# Interface edits in a minibinder against a Curvibacter CYTH domain-containing protein

The target was a CYTH domain-containing protein from Curvibacter.

Target sequence: MALEIERKFKLKTPSILEGLSGSHFLQAYLAKGAVLVRVRVAQERAWLTLKSGPLSAATRHEWEYEIPVADAQQMARQPGAYALEKTRFFIEHQGHTFEVDRYHGGLEGLYTVEVELPSEQTAVDLPDWVGEELTGRKGWDNESLARVGWPE

Starting binder sequence: MGYEGYTKKEKKEYKSLAREYRVVFEDYEMNSGKMTKEEKKEARKRLVELNEKLRKIVLAAAKR

In silico complex, binder last:
């Protein structure tokens, strides 16, 4: 399994999403300890995810189980759970697929862009609509955004 | 409402494509951790294709 590098950015030009279809989902974090426990609720399906801490620079264990939507919604509403909602879009640019997330609710106005690359040295012509790089910056991972809100 | 400017054919096509997009998207998001690199590439390619078709309908309707 080859290592892939993920780079994360703000979206500079939200209007590029005009006319595109995306998929909306809620993502709730239930516990953080030996594993991170998360549920995700999409329109038709929901699933429980458990993630280990990093095993190495690029790996961790993930366990995913489809669960009833109603159960996931109930879990997301438990005291102590924290969540975010977002709509995800996929945009192709020069051979790379960019994942663009539009956040909702308490994170309204936040848009992020992610791209998966074969290496750190991979040259990517970033589109004009890609803004400030967030890769590796504290507070900009989704668990932090759900728990604490917008870093600024 | 929501289909303003769509022809009857466009409305039917949009609904069909949107359903497929949802199915592919949810399967991808649920299973991506178990997918090979090639399977992820194929799923992403399909999502982009469906988005392109859906966007074409949306923009055409918006011009009317």
């Amino acid at each position: 399994m080859a290592l892939e590098i993920e780079r994360k950015f703000k979206l500079k030009t939200p209007s590029i999403l005009e006319g595109l279809s995306g998929s909306h989902f809620l993502q709730a974090y239930l516990a953080k300890g030996a594993v991170l426990v998360r549920v995700r609720v999409a329109q038709e399906r929901a699933w429980l995810t458990l993630k280990s801490g990093p095993l190495s620079a690029a790996t961790r264990h993930e366990w995913e189980y489809e669960i009833p939507v109603a159960d996931a919604q109930q879990m997301a509403r438990q005291p102590g759970a924290y969540a975010l909602e977002k709509t995800r879009f996929f945009i192709e640019h020069q051979g790379h697929t960019f994942e663009v997330d539009r956040y909702h609710g308490g994170l309204e106005g936040l848009y992020t862009v992610e791209v998966e690359l074969p290496s750190e040295q991979t040259a990517v012509d970033l589109p004009d609509w890609v803004g400030e790089e967030l890769t590796g910056r504290k507070g900009w991972d989704n668990e932090s955004l759900a728990r604490v809100g917008w870093p600024e | 409402m929501g289909y303003e400017g769509y022809t009857k054919k466009e409305k039917k096509e949009y609904k069909s494509l949107a359903r497929e997009y949802r199915v592919v998207f949810e399967d991808y998001e649920m299973n991506s951790g178990k997918m090979t690199k090639e399977e992820k590439k194929e799923a992403r390619k399909r999502l982009v294709e469906l988005n392109e078709k859906l966007r074409k309908i949306v923009l055409a309707a918006a011009k009317r």

All structures and binding outcomes were predicted by computation, and none was measured.

## Contacts around target R40, W47 and S21

The first variant combined E29→D + V58→N. Binder E29, in helix 1, had formed salt bridges with target R40 and R88, while V58, in helix 2, lay against target G19. Predicted binding was reduced, and the starting design remained the current lead. N58 hydrogen-bonded to target G19 and S21, but D29 kept only the R40 bridge. The shorter acid probably could not reach both arginines, although either edit may have contributed.

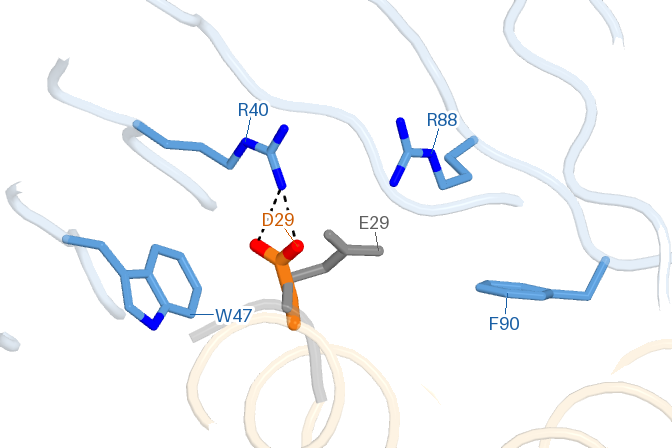
Binder edit E29→D, with the old side chain in gray, the new one in orange, and target R40, W47, R88 and F90 in blue. Here and below, any dashes link polar atoms that lie close in one sampled model; only those that persist from model to model count as bonds in the text.

M30→F + L54→Q replaced a methionine touching target R45, W47 and E66 and a leucine touching target S21. The predicted effect was positive, and both edits entered the current lead. F30 settled against target F25, R40 and W47, while Q54 hydrogen-bonded to the backbone and side chain of S21. Aromatic packing and a polar partner for the serine were both plausible gains, but their effects were not separated.

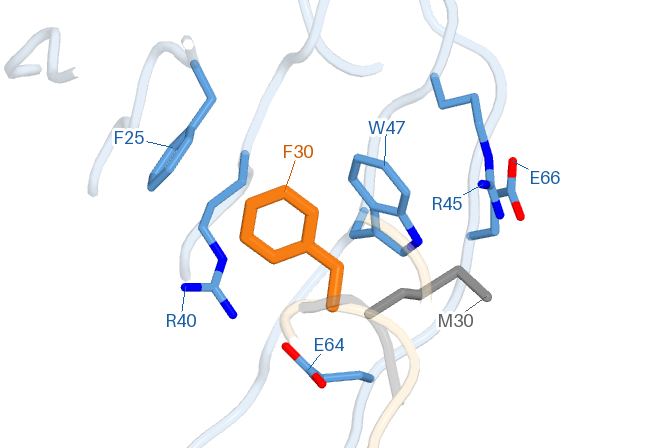
M30→F among target F25, R40, R45, W47, E64 and E66.

## Helix 2 beside target L20 and F90

N51→W changed an asparagine that touched target L20 and hydrogen-bonded to the backbone of target F90. Predicted affinity was far lower than for the current lead. The binder could not be placed reliably, suggesting that a bulky indole could not substitute for a small amide so close to the target backbone.

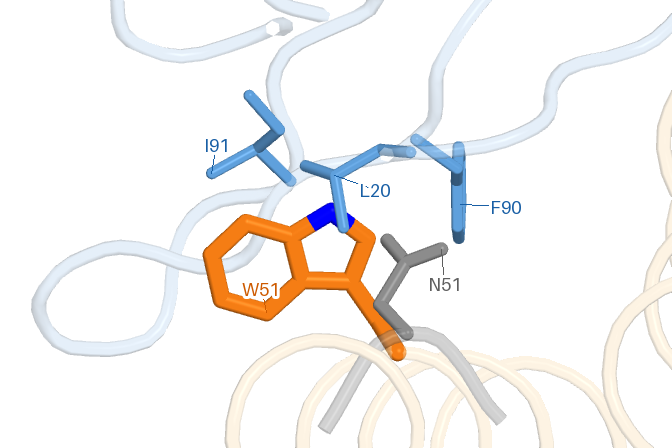
N51→W beside target L20, F90 and I91.

V48→N + R55→S altered a valine resting on target E92 and an arginine that lay along target L20 and hydrogen-bonded to the I16 backbone. This variant was much less likely to bind, by the model. N48 still met E92, but S55 lost the hydrogen bond and only grazed L20. Serine's short reach was a likely cause, though the added polarity at position 48 may also have mattered.

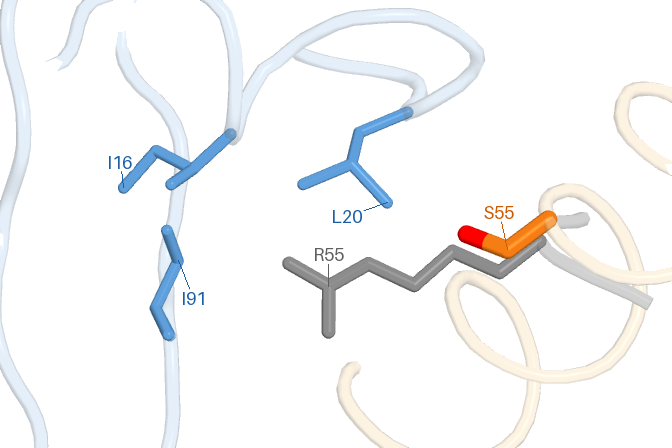
R55→S with target I16, L20 and I91.

## The acidic face of helix 1

In E29→K + L47→I, the original glutamate had bridged target R40 and R88 while lying near the like-charged E99, and the leucine had touched target F90. The pair was predicted to be very harmful. No dependable bound arrangement emerged. A lysine facing two arginines would be expected to repel them, but the branched isoleucine could also have disturbed packing.

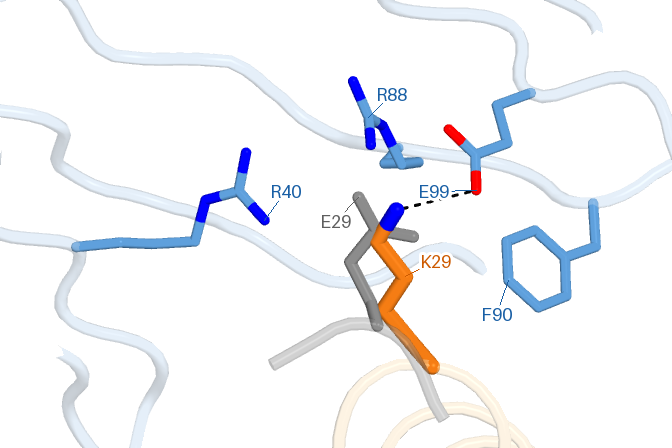
E29→K near target R40, R88, F90 and E99.

E26→V + K34→S replaced a glutamate that paired with target R45 and touched W47, along with a lysine that had no stable target contact. Predicted binding was sharply reduced. V26 touched target Q43, R45 and W47 without a salt bridge, and S34 found no steady partner. Removing negative charge near R45 may have been costly, but an indirect effect of S34 could not be excluded.

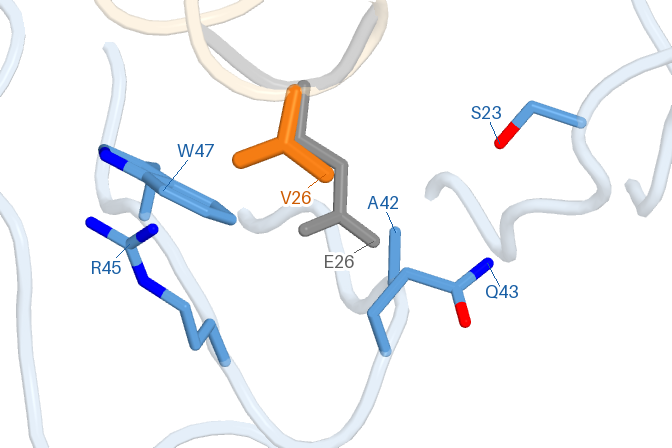
E26→V with target S23, A42, Q43, R45 and W47.

E29→N + N51→I exchanged the acid bridging target R40 and R88 and the amide bonded to the target F90 backbone. The predicted effect was strongly negative, and the model gave no trustworthy placement. Asparagine cannot form salt bridges and an isoleucine side chain cannot hydrogen-bond, so each helix may have lost an anchor.

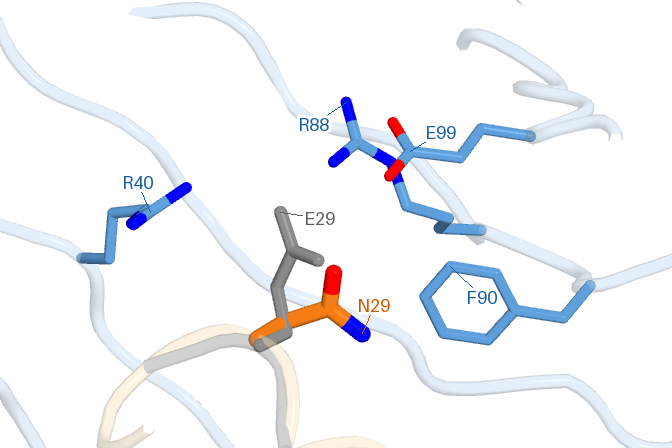
E29→N laid onto the earlier design's pose, with target R40, R88, F90 and E99.

## Target F90 and the G19–G22 loop

Y21→F removed the hydroxyl from a binder tyrosine that lay on target G22 and hydrogen-bonded to the F90 backbone. Predicted binding was improved, and the edit joined F30 and Q54 in the current lead. F21 contacted target G22, S23 and F90, while binder Y28 gained a hydrogen bond to target E99. The plain ring probably fitted more closely, outweighing the lost hydrogen bond.

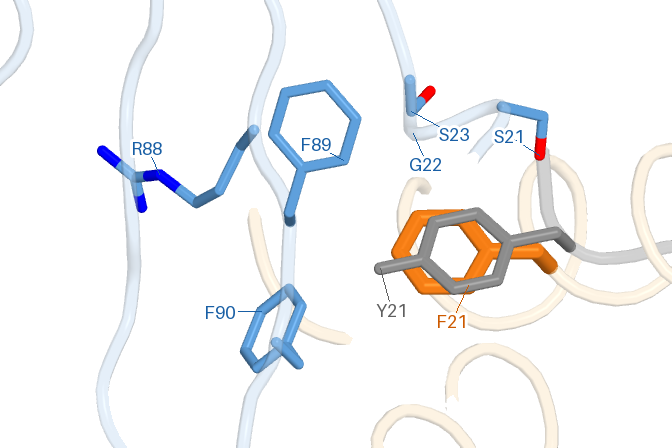
Y21→F among target S21, G22, S23, R88, F89 and F90.

A18→Y + L47→W enlarged an alanine that just brushed target S21 and the leucine on target F90. Predicted affinity was much lower. Y18 reached target S21 and G22, and binder W47 spread across target F90, E92 and T97. The binder shifted, and its Y14 lost backbone hydrogen bonds to the target loop. One or both large rings may have forced a poorer overall fit despite making more local contacts.

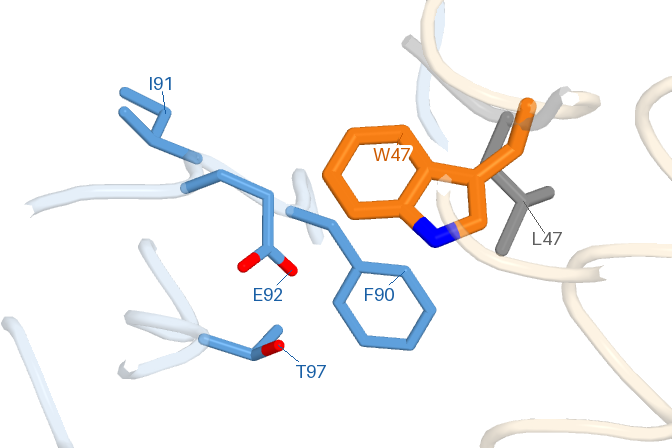
L47→W with target F90, I91, E92 and T97, the old binder laid onto the new pose.

N51→R put a long, charged side chain where asparagine had met target L20 and the F90 backbone. The model rated this variant far less likely to bind and could not position it with confidence. Arginine can donate hydrogen bonds, so this site probably depended on asparagine's size and geometry as well as its polarity.

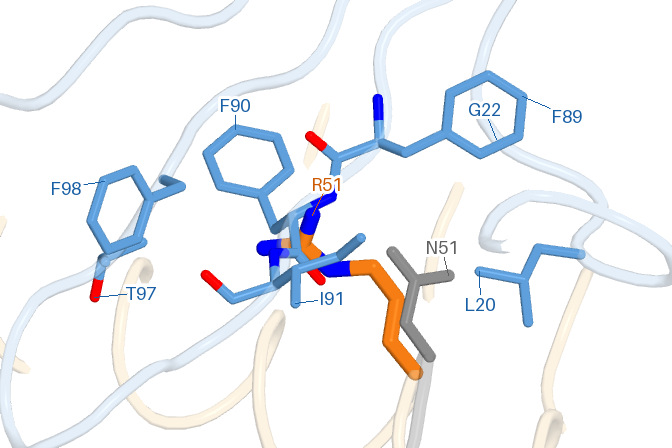
N51→R laid onto the earlier design's pose, with target residues including L20, F90 and I91.

V58→R replaced the valine resting on target G19. The predicted effect was negative. R58 traded that contact for a hydrogen bond to target S21, and binder Y14 also lost contact with G19. Together with the earlier N58 variant, this suggested that a compact nonpolar group suited the position better than another partner for S21.

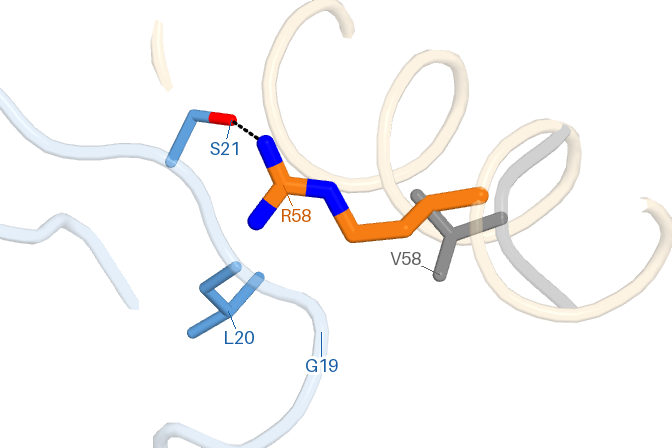
V58→R with target G19, L20 and S21, the old binder laid onto the new pose.

Y14→L + Y28→Q replaced two binder tyrosines. Y14 had hydrogen-bonded to the backbone of target G19 and S21, while Y28 had touched target F90 and bonded to E99. Predicted binding was greatly reduced. L14 made no lasting contact and Q28 kept only F90. The binder also moved, drawing its F21 away from target S23 and F90. Either tyrosine may have helped to hold helix 1 in position.

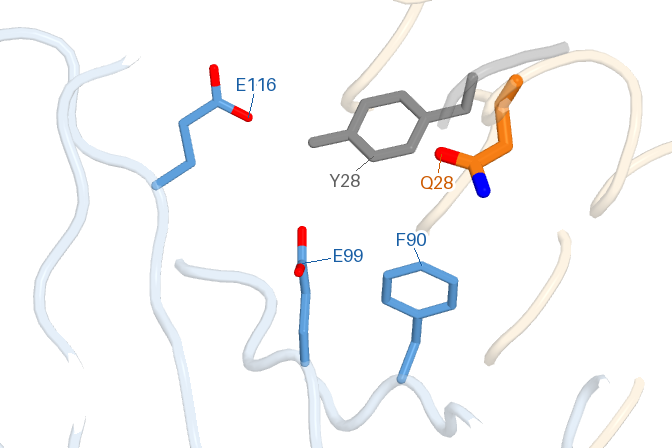
Y28→Q beside target F90, E99 and E116.

## Helix 1 beside target R45, W47 and E64

A18→S + N31→V changed the alanine grazing target S21 and an asparagine hydrogen-bonded to target W47. The combination was predicted to be harmful. S18 had no stable contact, and V31 only skimmed target W47 and E64. The lost hydrogen bond was a possible cause, though neither edit was tested alone.

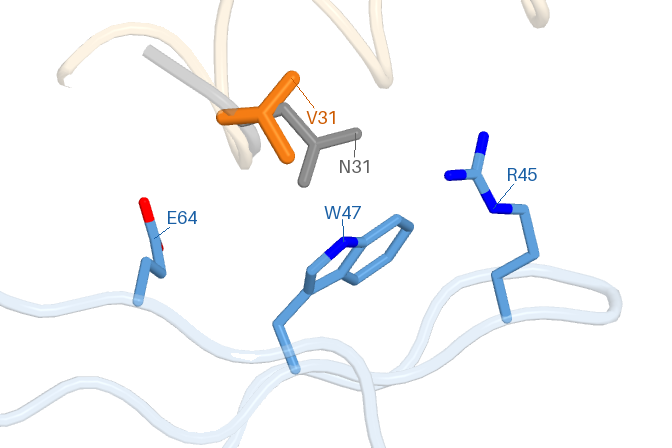
N31→V with target R45, W47 and E64.

S32→H enlarged a serine in marginal contact with target E64. Predicted affinity was far lower. H32 found no steady partner, binder N31 lost its bond to target W47, and binder R22 gained a salt bridge to target E44. These modest changes did not explain the size of the drop.

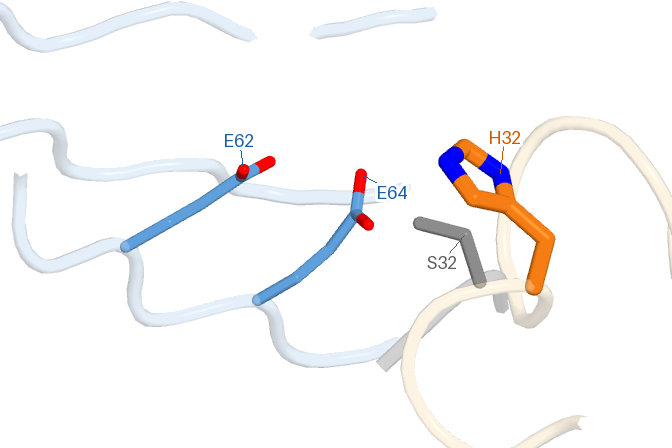
S32→H near target E62 and E64.

D27→E lengthened an acid that formed a salt bridge with target R45. Predicted binding was essentially unchanged, and the current lead kept D27. E27 preserved the bridge, suggesting that either length served here. Binder Y14 lost its backbone bonds to the target loop and bonded to the S21 side chain instead, so that rearrangement alone probably did not explain the earlier declines.

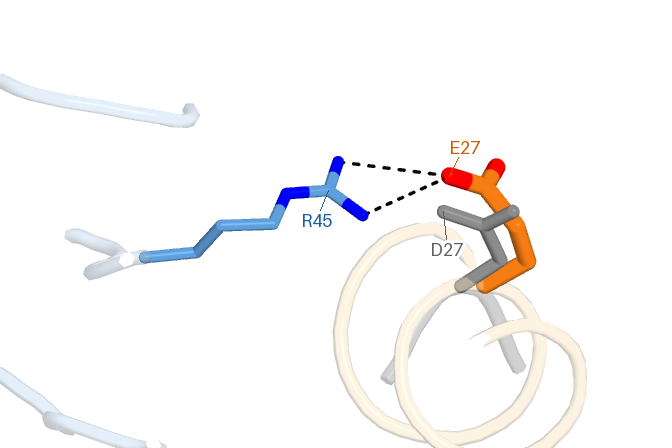
D27→E facing target R45.

N31→H replaced the amide bonded to target W47 with an imidazole ring. The variant was less likely to bind, by the model. H31 leaned on W47 and hydrogen-bonded to target R45 instead. As with valine, the bond to W47 was lost, and the new contacts apparently did not compensate.

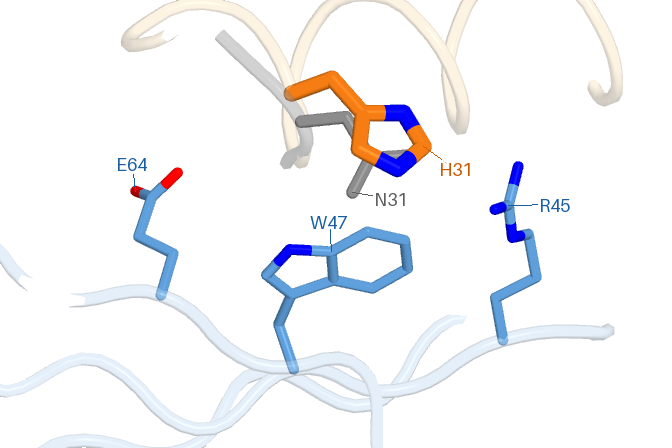
N31→H with target R45, W47 and E64.

E26→D + F30→I shortened a glutamate that bridged target R45 and touched A42 and W47, and replaced the phenylalanine lying against target F25, R40 and W47. Predicted affinity was higher, and the variant became the current lead. D26 touched R45 and W47 without a salt bridge, while I30 contacted target R45, W47 and E66. Binder E29 gained contact with target W47 and binder R44 paired with target E99, although binder Y28 lost its packing on F90 and its bond to E99. The smaller side chains may have let the helix settle better, but neither edit could be credited alone.

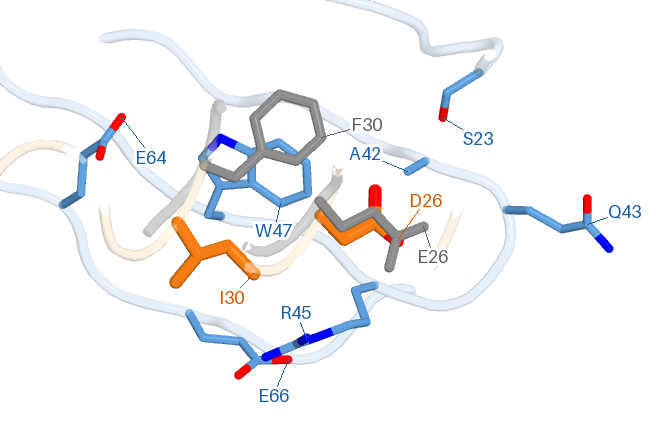
E26→D + F30→I among target S23, A42, Q43, R45, W47, E64 and E66.

## The interface as a whole

The best design carried Y21→F + E26→D + M30→I + L54→Q. Its predicted binding was greatly improved over the start, and its interface was modelled with confidence.

Final binder sequence: MGYEGYTKKEKKEYKSLAREFRVVFDDYEINSGKMTKEEKKEARKRLVELNEKQRKIVLAAAKR

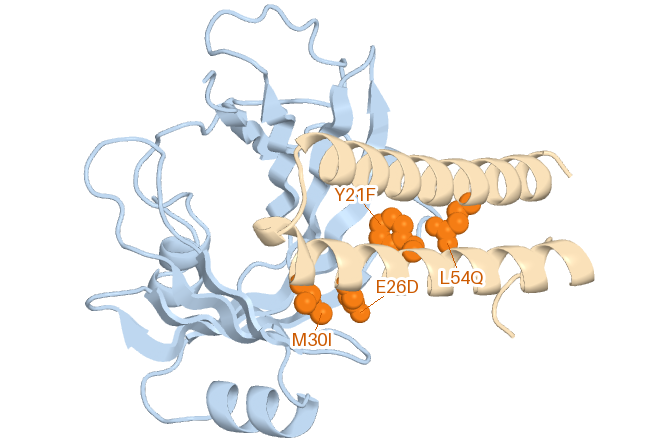
The final complex, with the target in pale blue, the binder in pale orange and side chains that differ from the start as orange spheres.

On binder helix 1, the predictions favored an aromatic patch followed by acids. Phenylalanine was preferred to tyrosine at position 21, the only gain traced to a single edit, and it shared target S23 and F90 with the unedited binder F25. Glutamate at 29 reached both target R40 and R88, and either acid at 27 paired with target R45. Aspartate at 26 and hydrophobic isoleucine at 30 were favored as a pair beside target W47.

On helix 2, the predictions favored polar side chains that met the target backbone: N51 at target F90, Q54 at target S21 and R55 at target I16. Moderately sized nonpolar residues flanked them, with L47 and V48 on target F90 and V58 on target G19.

The predictions argued most directly against larger residues at binder position 51, histidine at 31 or 32, and arginine at 58. With less certainty, because the edits came in pairs, they also disfavored shortening, neutralizing or reversing the charge of E29, removing the acid at 26, truncating R55, adding large rings at 18 and 47, and replacing the tyrosines at 14 and 28.